# Side-chain replacements in a minibinder for elongation factor Tu

The target is elongation factor Tu from Lachnospiraceae.

Target sequence: MFHLFSKKKKTGEPFLFRIEDTFAMKNGDCVLAGEVTQGSIHVEDEVQYLDAKGNEIRKVRIGGIEYGREGLRETAALNPGGTYGSHYGILIKGHSKEEFEIDGSLRA

Starting binder sequence: MYIESEFEFMGIKFDVTIEQKDDTFFVFVDPKGGETSVSEEEFEKALEEIVKEKPLPENILKALKELDIDLELQLKYNLYFYKVQLKEYEKKNQ

Folding the sequences together gives this model.
């Protein structure tokens, strides 16, 4: 048996997103508005929600990503020089805005 | 879809827009004089009063009802990004 591969380095940094505001949708879902400070995340990825004190609370799934007035995105990532910098609106389905704290975070 | 109109409220002239991108509706309320025509505080107060009194053109009100658009959600969410945009613009012009 012969091995022809090199160990692949991790290609991305951990995702971090700081929650700055929360909004309730009519159907009970919520949108978390805030800033990506590190890494990137895709729609449908699972992330860890941490409260404002940094406690790990629960895992949630990214249901959608908006970049302000420019519309939907498949990815939330650092965007220096962008119209809204690295700020996004993140849809979390199945959870209400009261479940999330301003200054809490999403981590993956 | 794209609907645009204008109105005046609290001494400020506004443009109001409903725009659909894919399956998402956006509602924008912008001062006609642009970002320097009102302070952030004046704009925020005006948006709060617009949510309450809905001094919007009839075609806009009809569209909001027919599309079941949550005006308060839309305006508050867009205000968040308006404030972010101002902050990012100031960083670039340091």
């Amino acid at each position: 048996m012969f091995h022809l591969f090199s160990k692949k380095k991790k290609t991305g940094e951990p995702f971090l997103f700081r929650i700055e505001d929360t909004f309730a949708m009519k159907n009970g879902d919520c949108v978390l508005a805030g800033e990506v400070t590190q890494g990137s995340i895709h729609v449908e990825d699972e992330v860890q929600y941490l409260d404002a004190k940094g406690n790990e609370i629960r895992k949630v799934r990214i249901g959608g990503i908006e970049y302000g007035r420019e519309g939907l995105r498949e990815t939330a990532a650092l965007n220096p020089g962008g119209t809204y910098g690295s700020h996004y609106g993140i849809l979390i389905k199945g959870h209400s805005k009261e479940e999330f704290e301003i200054d809490g975070s999403l981590r993956a | 879809m794209y609907i645009e109109s204008e109105f005046e409220f609290m001494g400020i002239k506004f443009d109001v827009t409903i725009e659909q991108k894919d399956d998402t509706f956006f509602v924008f309320v912008d001062p006609k004089g642009g970002e320097t025509s009102v302070s952030e505080e004046e704009f925020e107060k005006a948006l709060e009063e617009i949510v309450k009194e809905k001094p919007l053109p009839e075609n806009i009100l009809k569209a909001l009802k027919e599309l079941d658009i949550d005006l308060e959600l839309q305006l508050k969410y867009n205000l968040y990004f308006y404030k972010v945009q101002l902050k990012e613009y100031e960083k670039k012009n340091q």

All structures and binding effects here are computed predictions, not laboratory measurements.

## Trial 1: Q to I at position 85

Problem: Does binding go down after replacing Q85, in the binder's third helix, with I?

Solution: No, predicted binding stays about level. Both side chains rest against target T83 and Y84, so the amide of Q appears unnecessary. The starting design remains the baseline.

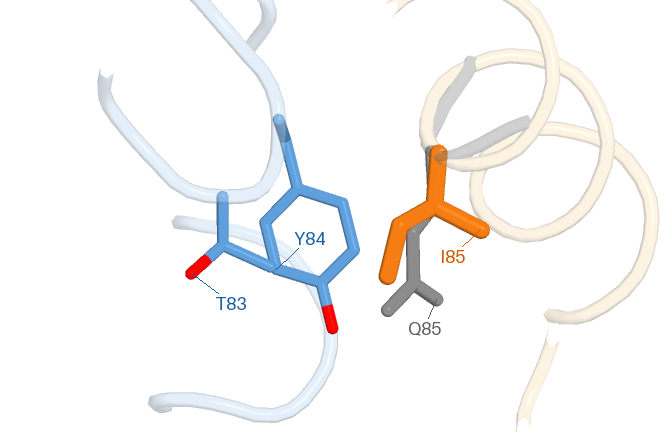
Q to I at binder position 85 beside target T83 and Y84, with the old side chain gray, the new one orange and target residues blue. Each close-up shows one of several predicted models, with close polar atoms joined by dashes; the text follows the consensus of the predictions, so the two can differ.

## Trial 2: D to E at position 68

Problem: Would choosing E at this loop position give a better binder?

Solution: No, the prediction is a roughly equivalent binder. A salt bridge to target K26 gives way to a backbone hydrogen bond with the same residue, suggesting that either acid suits the loop. The baseline keeps D68.

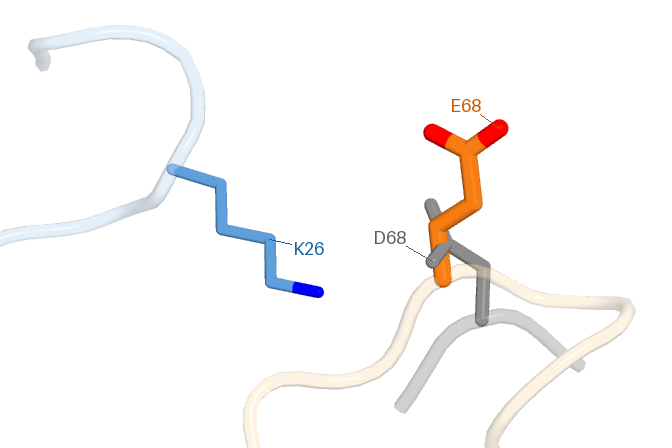
D to E at binder position 68, with target K26.

## Trial 3: D to F at position 30

Problem: How does a variant with F here, in the third strand, compare with the baseline?

Solution: It is predicted to bind more tightly. Binder D30 forms a salt bridge with target R69, whereas F30 lies against that residue, whose long chain and flat charged group can suit an aromatic ring. Binder F28 also gains contact with target E66 and G68, and binder Y80 with target F23, so the benefit may reflect better seating overall. F30 enters the baseline.

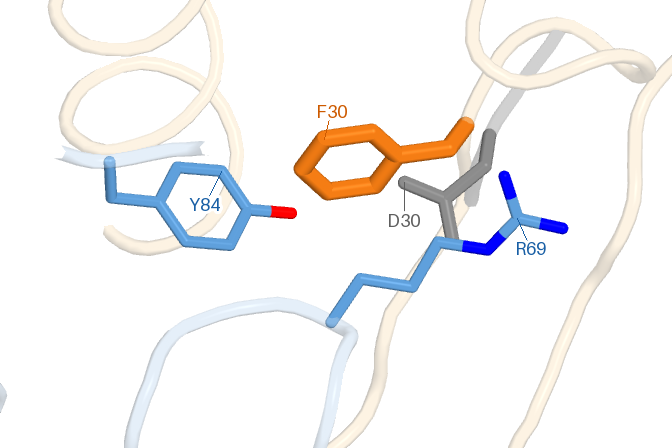
D to F at binder position 30, with target R69 and Y84 and the old binder overlaid on the new pose.

## Trial 4: L to Y at position 73

Problem: Does binding survive this replacement in the third helix intact?

Solution: No, it is predicted to weaken. Binder L73 touches target A24, and Y reaches target F23 as well. Added contact does not explain the loss, though the bulky ring may fit awkwardly. L73 stays.

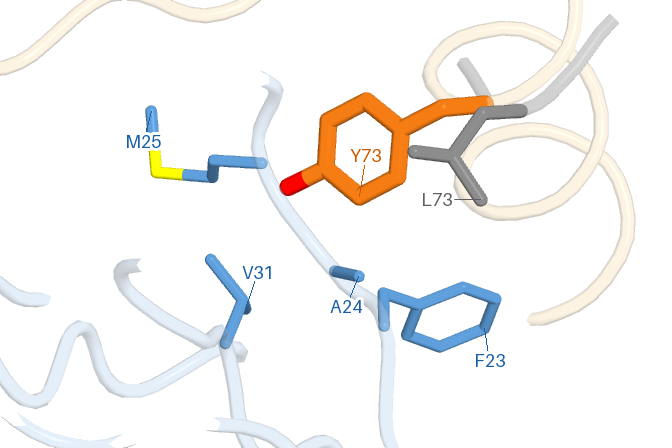
L to Y at binder position 73, with target F23, A24, M25 and V31.

## Trial 5: K to M at position 76

Problem: Does M at this third-helix position compromise binding?

Solution: No, its computed binding roughly matches the baseline. Both K and M lean on target F23, which suggests that the contact depends on a flexible, greasy chain more than on charge. The baseline is unchanged.

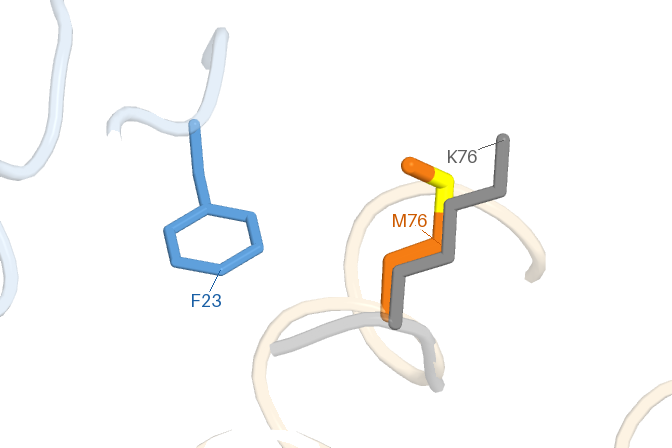
K to M at binder position 76, with target F23.

## Trial 6: L to K at position 73

Problem: Does binding drop when this helix position carries K?

Solution: No, it is expected to hold about level. K only grazes target A24, and binder D68 loses its salt bridge to target K26, while binder F26 gains contact with target M25. Close packing at position 73 seems optional. The baseline retains L73.

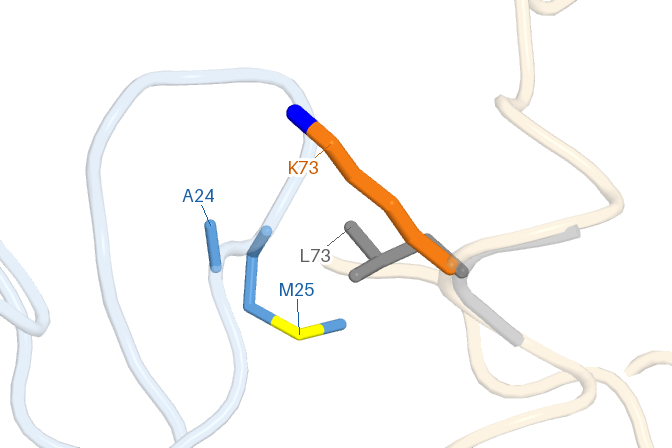
L to K at binder position 73, with target A24 and M25.

## Trial 7: E to H at position 88

Problem: Would H, late in the third helix, make a better binder?

Solution: No, a comparable one is predicted. H keeps contact with target Y84 and G85, loses it with T83, and hydrogen-bonds to the target backbone at P80 and G82. Those bonds may only repay the cost of displacing water. Binder E88 stays.

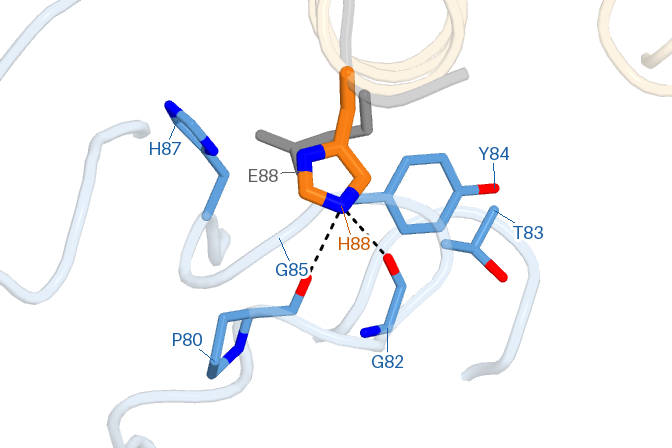
E to H at binder position 88, with target P80, G82, T83, Y84 and G85.

## Trial 8: Y to V at position 80

Problem: Describe how the variant with V at this third-helix position binds relative to the baseline.

Solution: Its predicted binding is weaker. Binder Y80 hydrogen-bonds to target E20 and the backbone of G34 while nestling against E20, F23 and A33. Short, nonpolar V keeps only the F23 contact, and new contact between binder L73 and target F23 apparently cannot compensate. Y80 is retained.

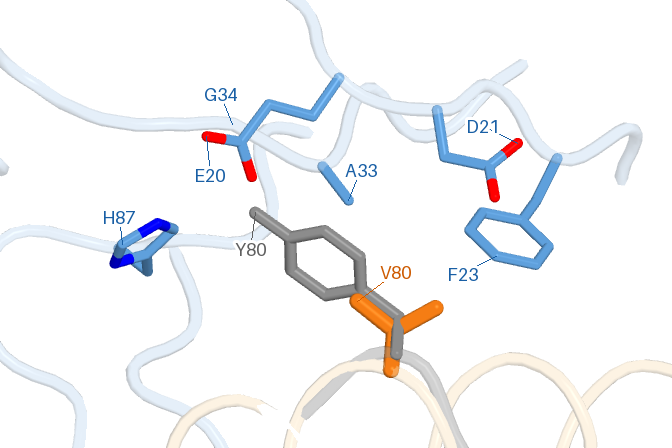
Y to V at binder position 80, with target E20, F23, A33 and G34.

## Trial 9: Y to Q at position 80

Problem: Does binding remain intact with Q at the same position?

Solution: No, modelled binding weakens. Although Q can form hydrogen bonds, it reproduces none of those made by Y and touches only target F23. Elsewhere, binder P31 gains a backbone hydrogen bond to target R69, and binder F81 leaves target H87. Polarity seems insufficient without the ring's reach and rigidity. The baseline stands.

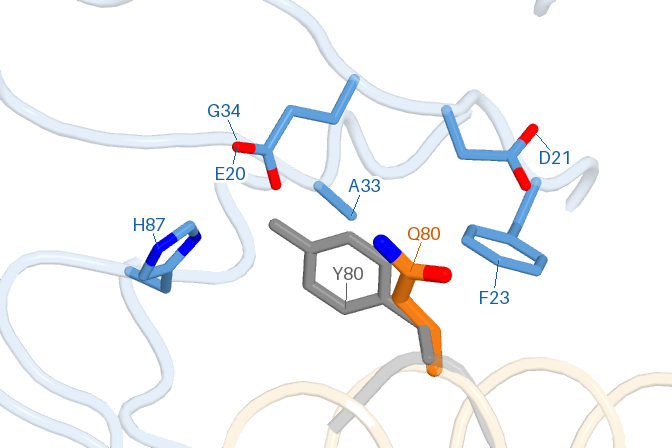
Y to Q at binder position 80, with target E20, F23, A33 and G34.

## Trial 10: Y to E at position 80

Problem: Does E here compromise binding relative to the baseline?

Solution: Yes, the prediction is that it does. The packing and hydrogen bonds of Y disappear, and a negative charge sits near target E20 and D21, probably repelling them. Binder F30 picks up contact with target Y84, but the replacement is not kept.

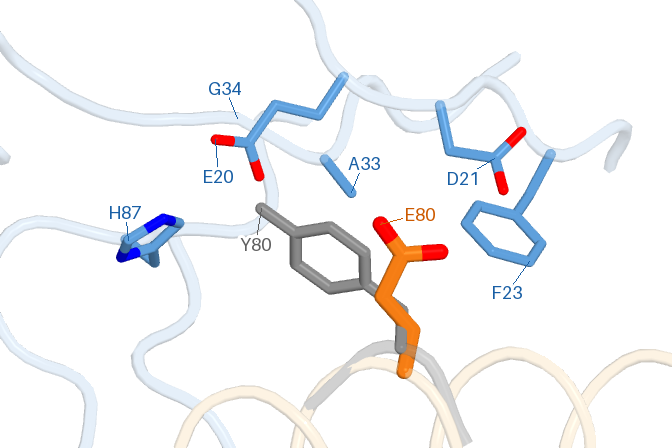
Y to E at binder position 80, with target E20, D21 and F23.

## Trial 11: F to W at position 30

Problem: Does binding fall with W at this strand position?

Solution: No, computed binding is about the same. The larger ring touches target Y84 as well as R69. Binder D70 gains contact with target K26 while binder Y80 loses target F23, so the changes may cancel. Either aromatic appears to serve, and F30 stays.

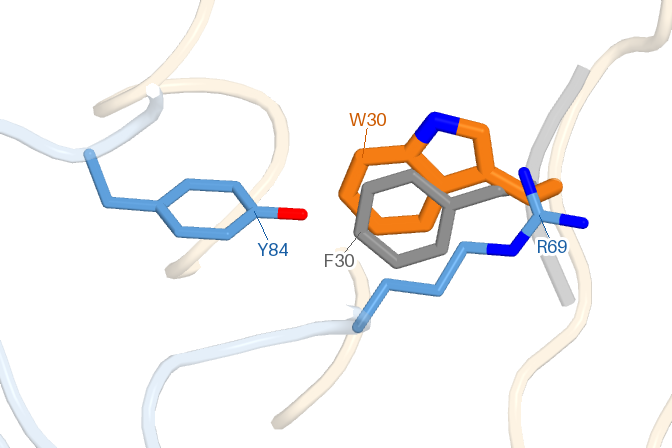
F to W at binder position 30, with target R69 and Y84.

## Trial 12: K to L at position 21

Problem: Would L at this position in the second strand yield a better binder?

Solution: Yes, a better binder is predicted. Both side chains meet target L72, but L plausibly suits that nonpolar neighbor better than charged K does. Binder D23 also gains a hydrogen bond to target N27, while binder F81 loses contact with target H87. L21 joins F30 in the baseline.

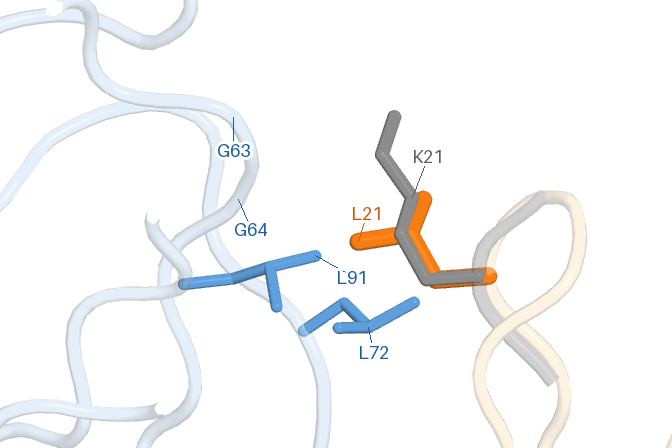
K to L at binder position 21, with target G63, G64, L72 and L91.

## Trial 13: D to I at position 68

Problem: How does the variant with I in this loop bind compared with the baseline?

Solution: It is predicted to bind far more weakly. Binder D68 only brushes target K26 in this baseline, and I makes no lasting target contact. The pose shifts: binder E19 and L21 leave target L72, and binder D23 loses its bond to target N27. Binder D70 gains packing and a salt bridge with target K26, and binder F81 regains target H87.

So faint a direct contact cannot readily explain the large loss. Since E is tolerated earlier, an acidic or polar residue may help shape the loop. D68 stays.

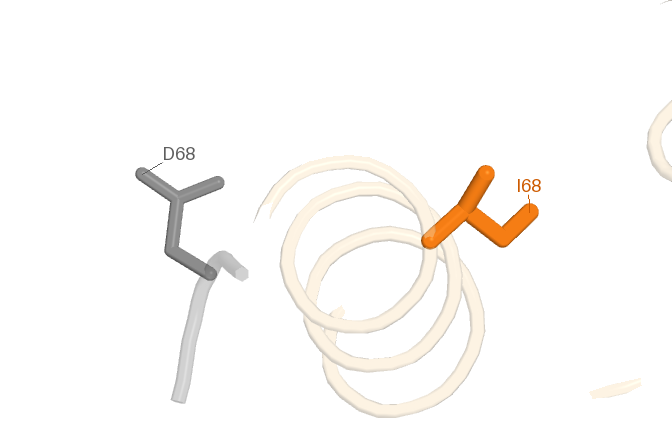
D to I at binder position 68, with the old binder overlaid on the new pose and no target residue near enough to draw.

## Trial 14: Y to R at position 77

Problem: Does binding survive R at this third-helix position?

Solution: Yes, and it is predicted to improve. R preserves contact with target F23, V31 and E66, gives up G89, and turns a hydrogen bond with E66 into a salt bridge. Its long chain and positive tip probably suit this mixed nonpolar and acidic patch.

Binder F26 gains target L72 and L91, and binder F28 gains target G71, although binder L21 leaves target L72. Binder D23 loses its bond to target N27 but escapes the like charge of target D29. R77 is carried forward.

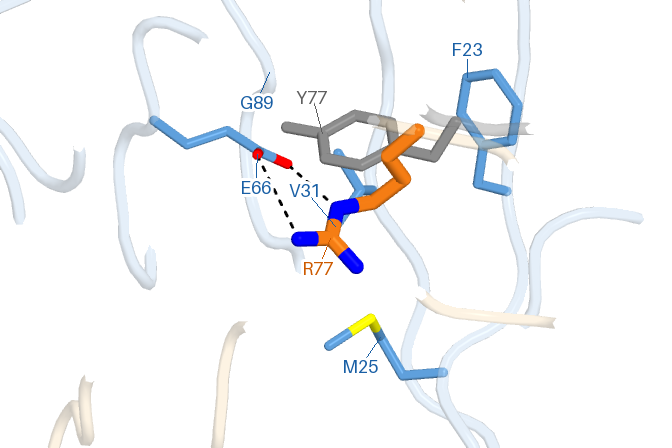
Y to R at binder position 77, with target F23, M25, V31, E66 and G89.

## Trial 15: E to I at position 19

Problem: Does this replacement in the second strand impair binding?

Solution: No, predicted binding is close to the baseline's. Either residue sits against target L72. Binder L21, T24 and F26 gain contacts with target L72, K93 and M25, respectively, perhaps offset as binder F28 leaves target L72 and binder D70 leaves target K26. The baseline keeps E19.

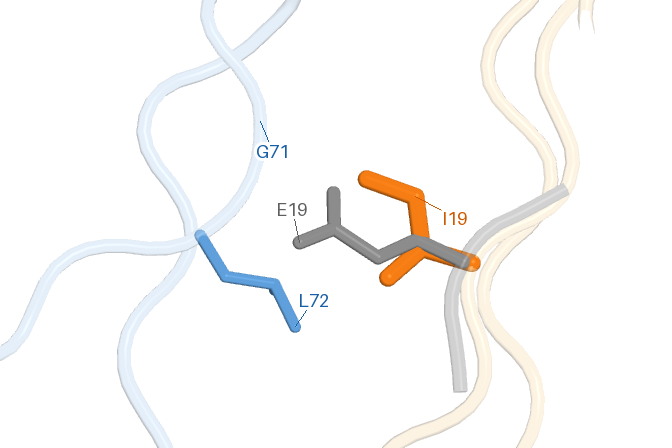
E to I at binder position 19, with target G71 and L72.

## Trial 16: F to G at position 28

Problem: Does binding go down with G at this third-strand position?

Solution: No, it stays about level in the prediction. The ring's contacts with target E66, G71 and L72 vanish, as does packing of binder R77 against target E66 and binder F81 against target G89. Binder T24 gains a hydrogen bond to target K93, but the contacts do not really explain the tolerance. F28 remains.

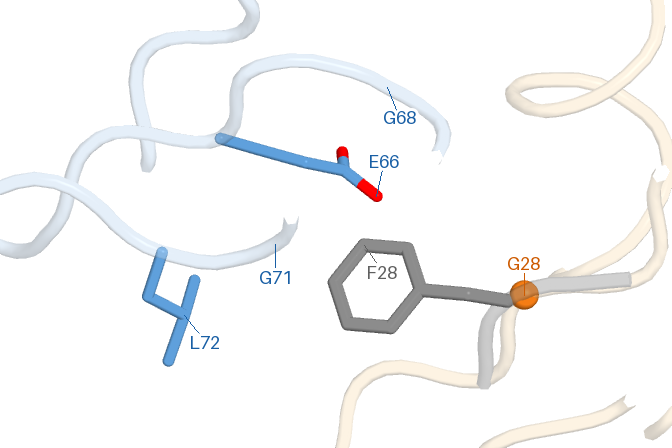
F to G at binder position 28, with target E66, G68, G71 and L72.

## Trial 17: E to S at position 88

Problem: Would ordering the variant with S at this helix position get you a better binder?

Solution: No, an equivalent one is expected. Small S gives up target Y84 and G85 and merely skims T83, while binder R77 gains contact with target M25. Together with the H variant, this suggests that position 88 contributes little. The baseline is unchanged.

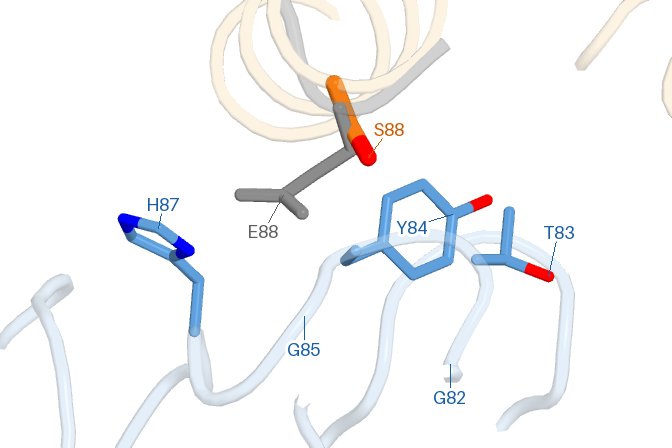
E to S at binder position 88, with target T83, Y84 and G85.

## Trial 18: F to K at position 28

Problem: Describe binding with K at this strand position, relative to the baseline.

Solution: Modelled binding is much the same. K lies along target R69 and G71, giving up E66 and L72. Binder R77 trades packing against target E66 for M25, and binder D68 and D70 stop resting on target K26. As with G, the ring appears dispensable, though F28 stays.

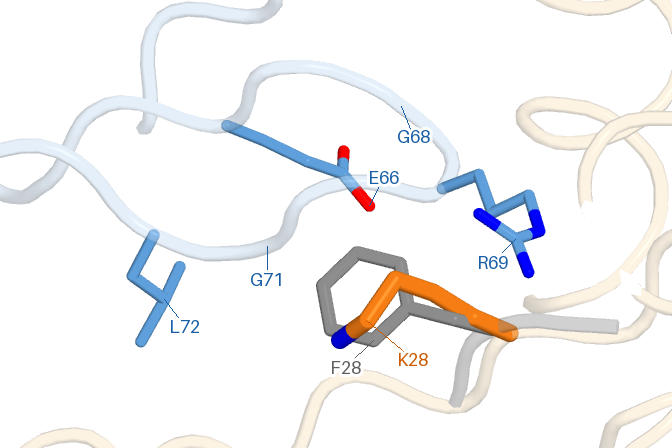
F to K at binder position 28, with target E66, R69, G71 and L72.

## Trial 19: Q to L at position 85

Problem: Does L at this helix position compromise binding?

Solution: No, it is predicted to roughly match the baseline. L touches target Y84 but not T83, and binder D68 loses its packing against target K26. As with I, a more hydrophobic side chain brings no apparent benefit. Q85 stays.

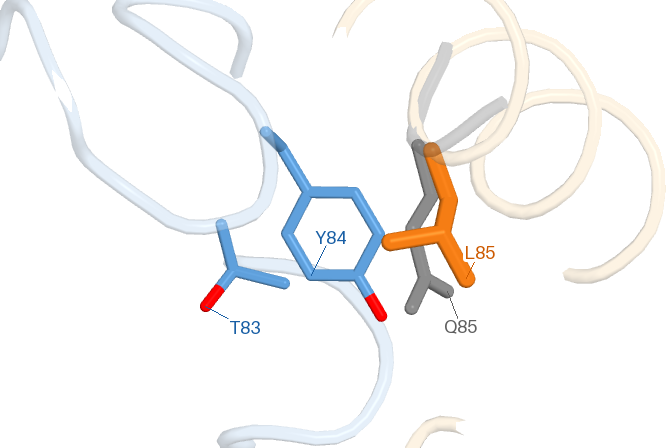
Q to L at binder position 85, with target T83 and Y84.

## The resulting design

The best design is the baseline from trial 14, combining D to F at position 30, K to L at position 21 and Y to R at position 77. It is predicted to bind far better than the start, and its interface is modelled with confidence.

Final binder sequence: MYIESEFEFMGIKFDVTIEQLDDTFFVFVFPKGGETSVSEEEFEKALEEIVKEKPLPENILKALKELDIDLELQLKRNLYFYKVQLKEYEKKNQ

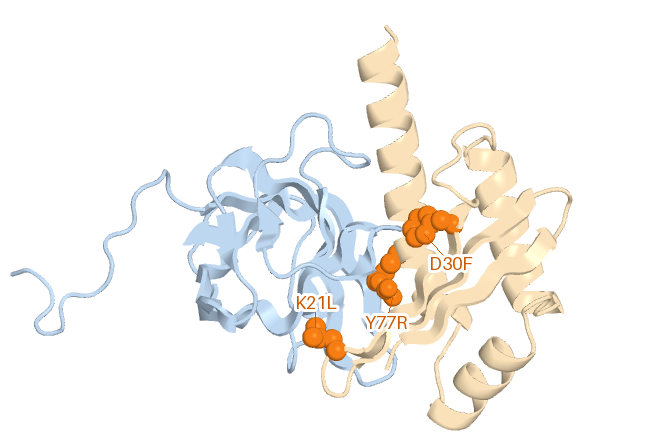
The whole final complex, with the target pale blue, the binder pale orange and side chains that differ from the start as orange spheres.

## What this target wants from a binder

On the binder's third helix, the predictions favor Y at position 80, reaching target E20 and the G34 backbone, and R at position 77, pairing with target E66 beside F23 and V31. Binder F81 also lies against the target around Y84 and Y88, though no trial tests it. On the strands, they favor an aromatic F or W at position 30 against target R69, and nonpolar L over K at position 21. In the loop, they favor keeping an acid at position 68.

Binder positions 19, 28, 76, 85 and 88 accept the replacements tried with little predicted change. The predictions argue against V, Q or E at position 80, against bulky Y at position 73, where L or K serves, and most strongly against I at position 68.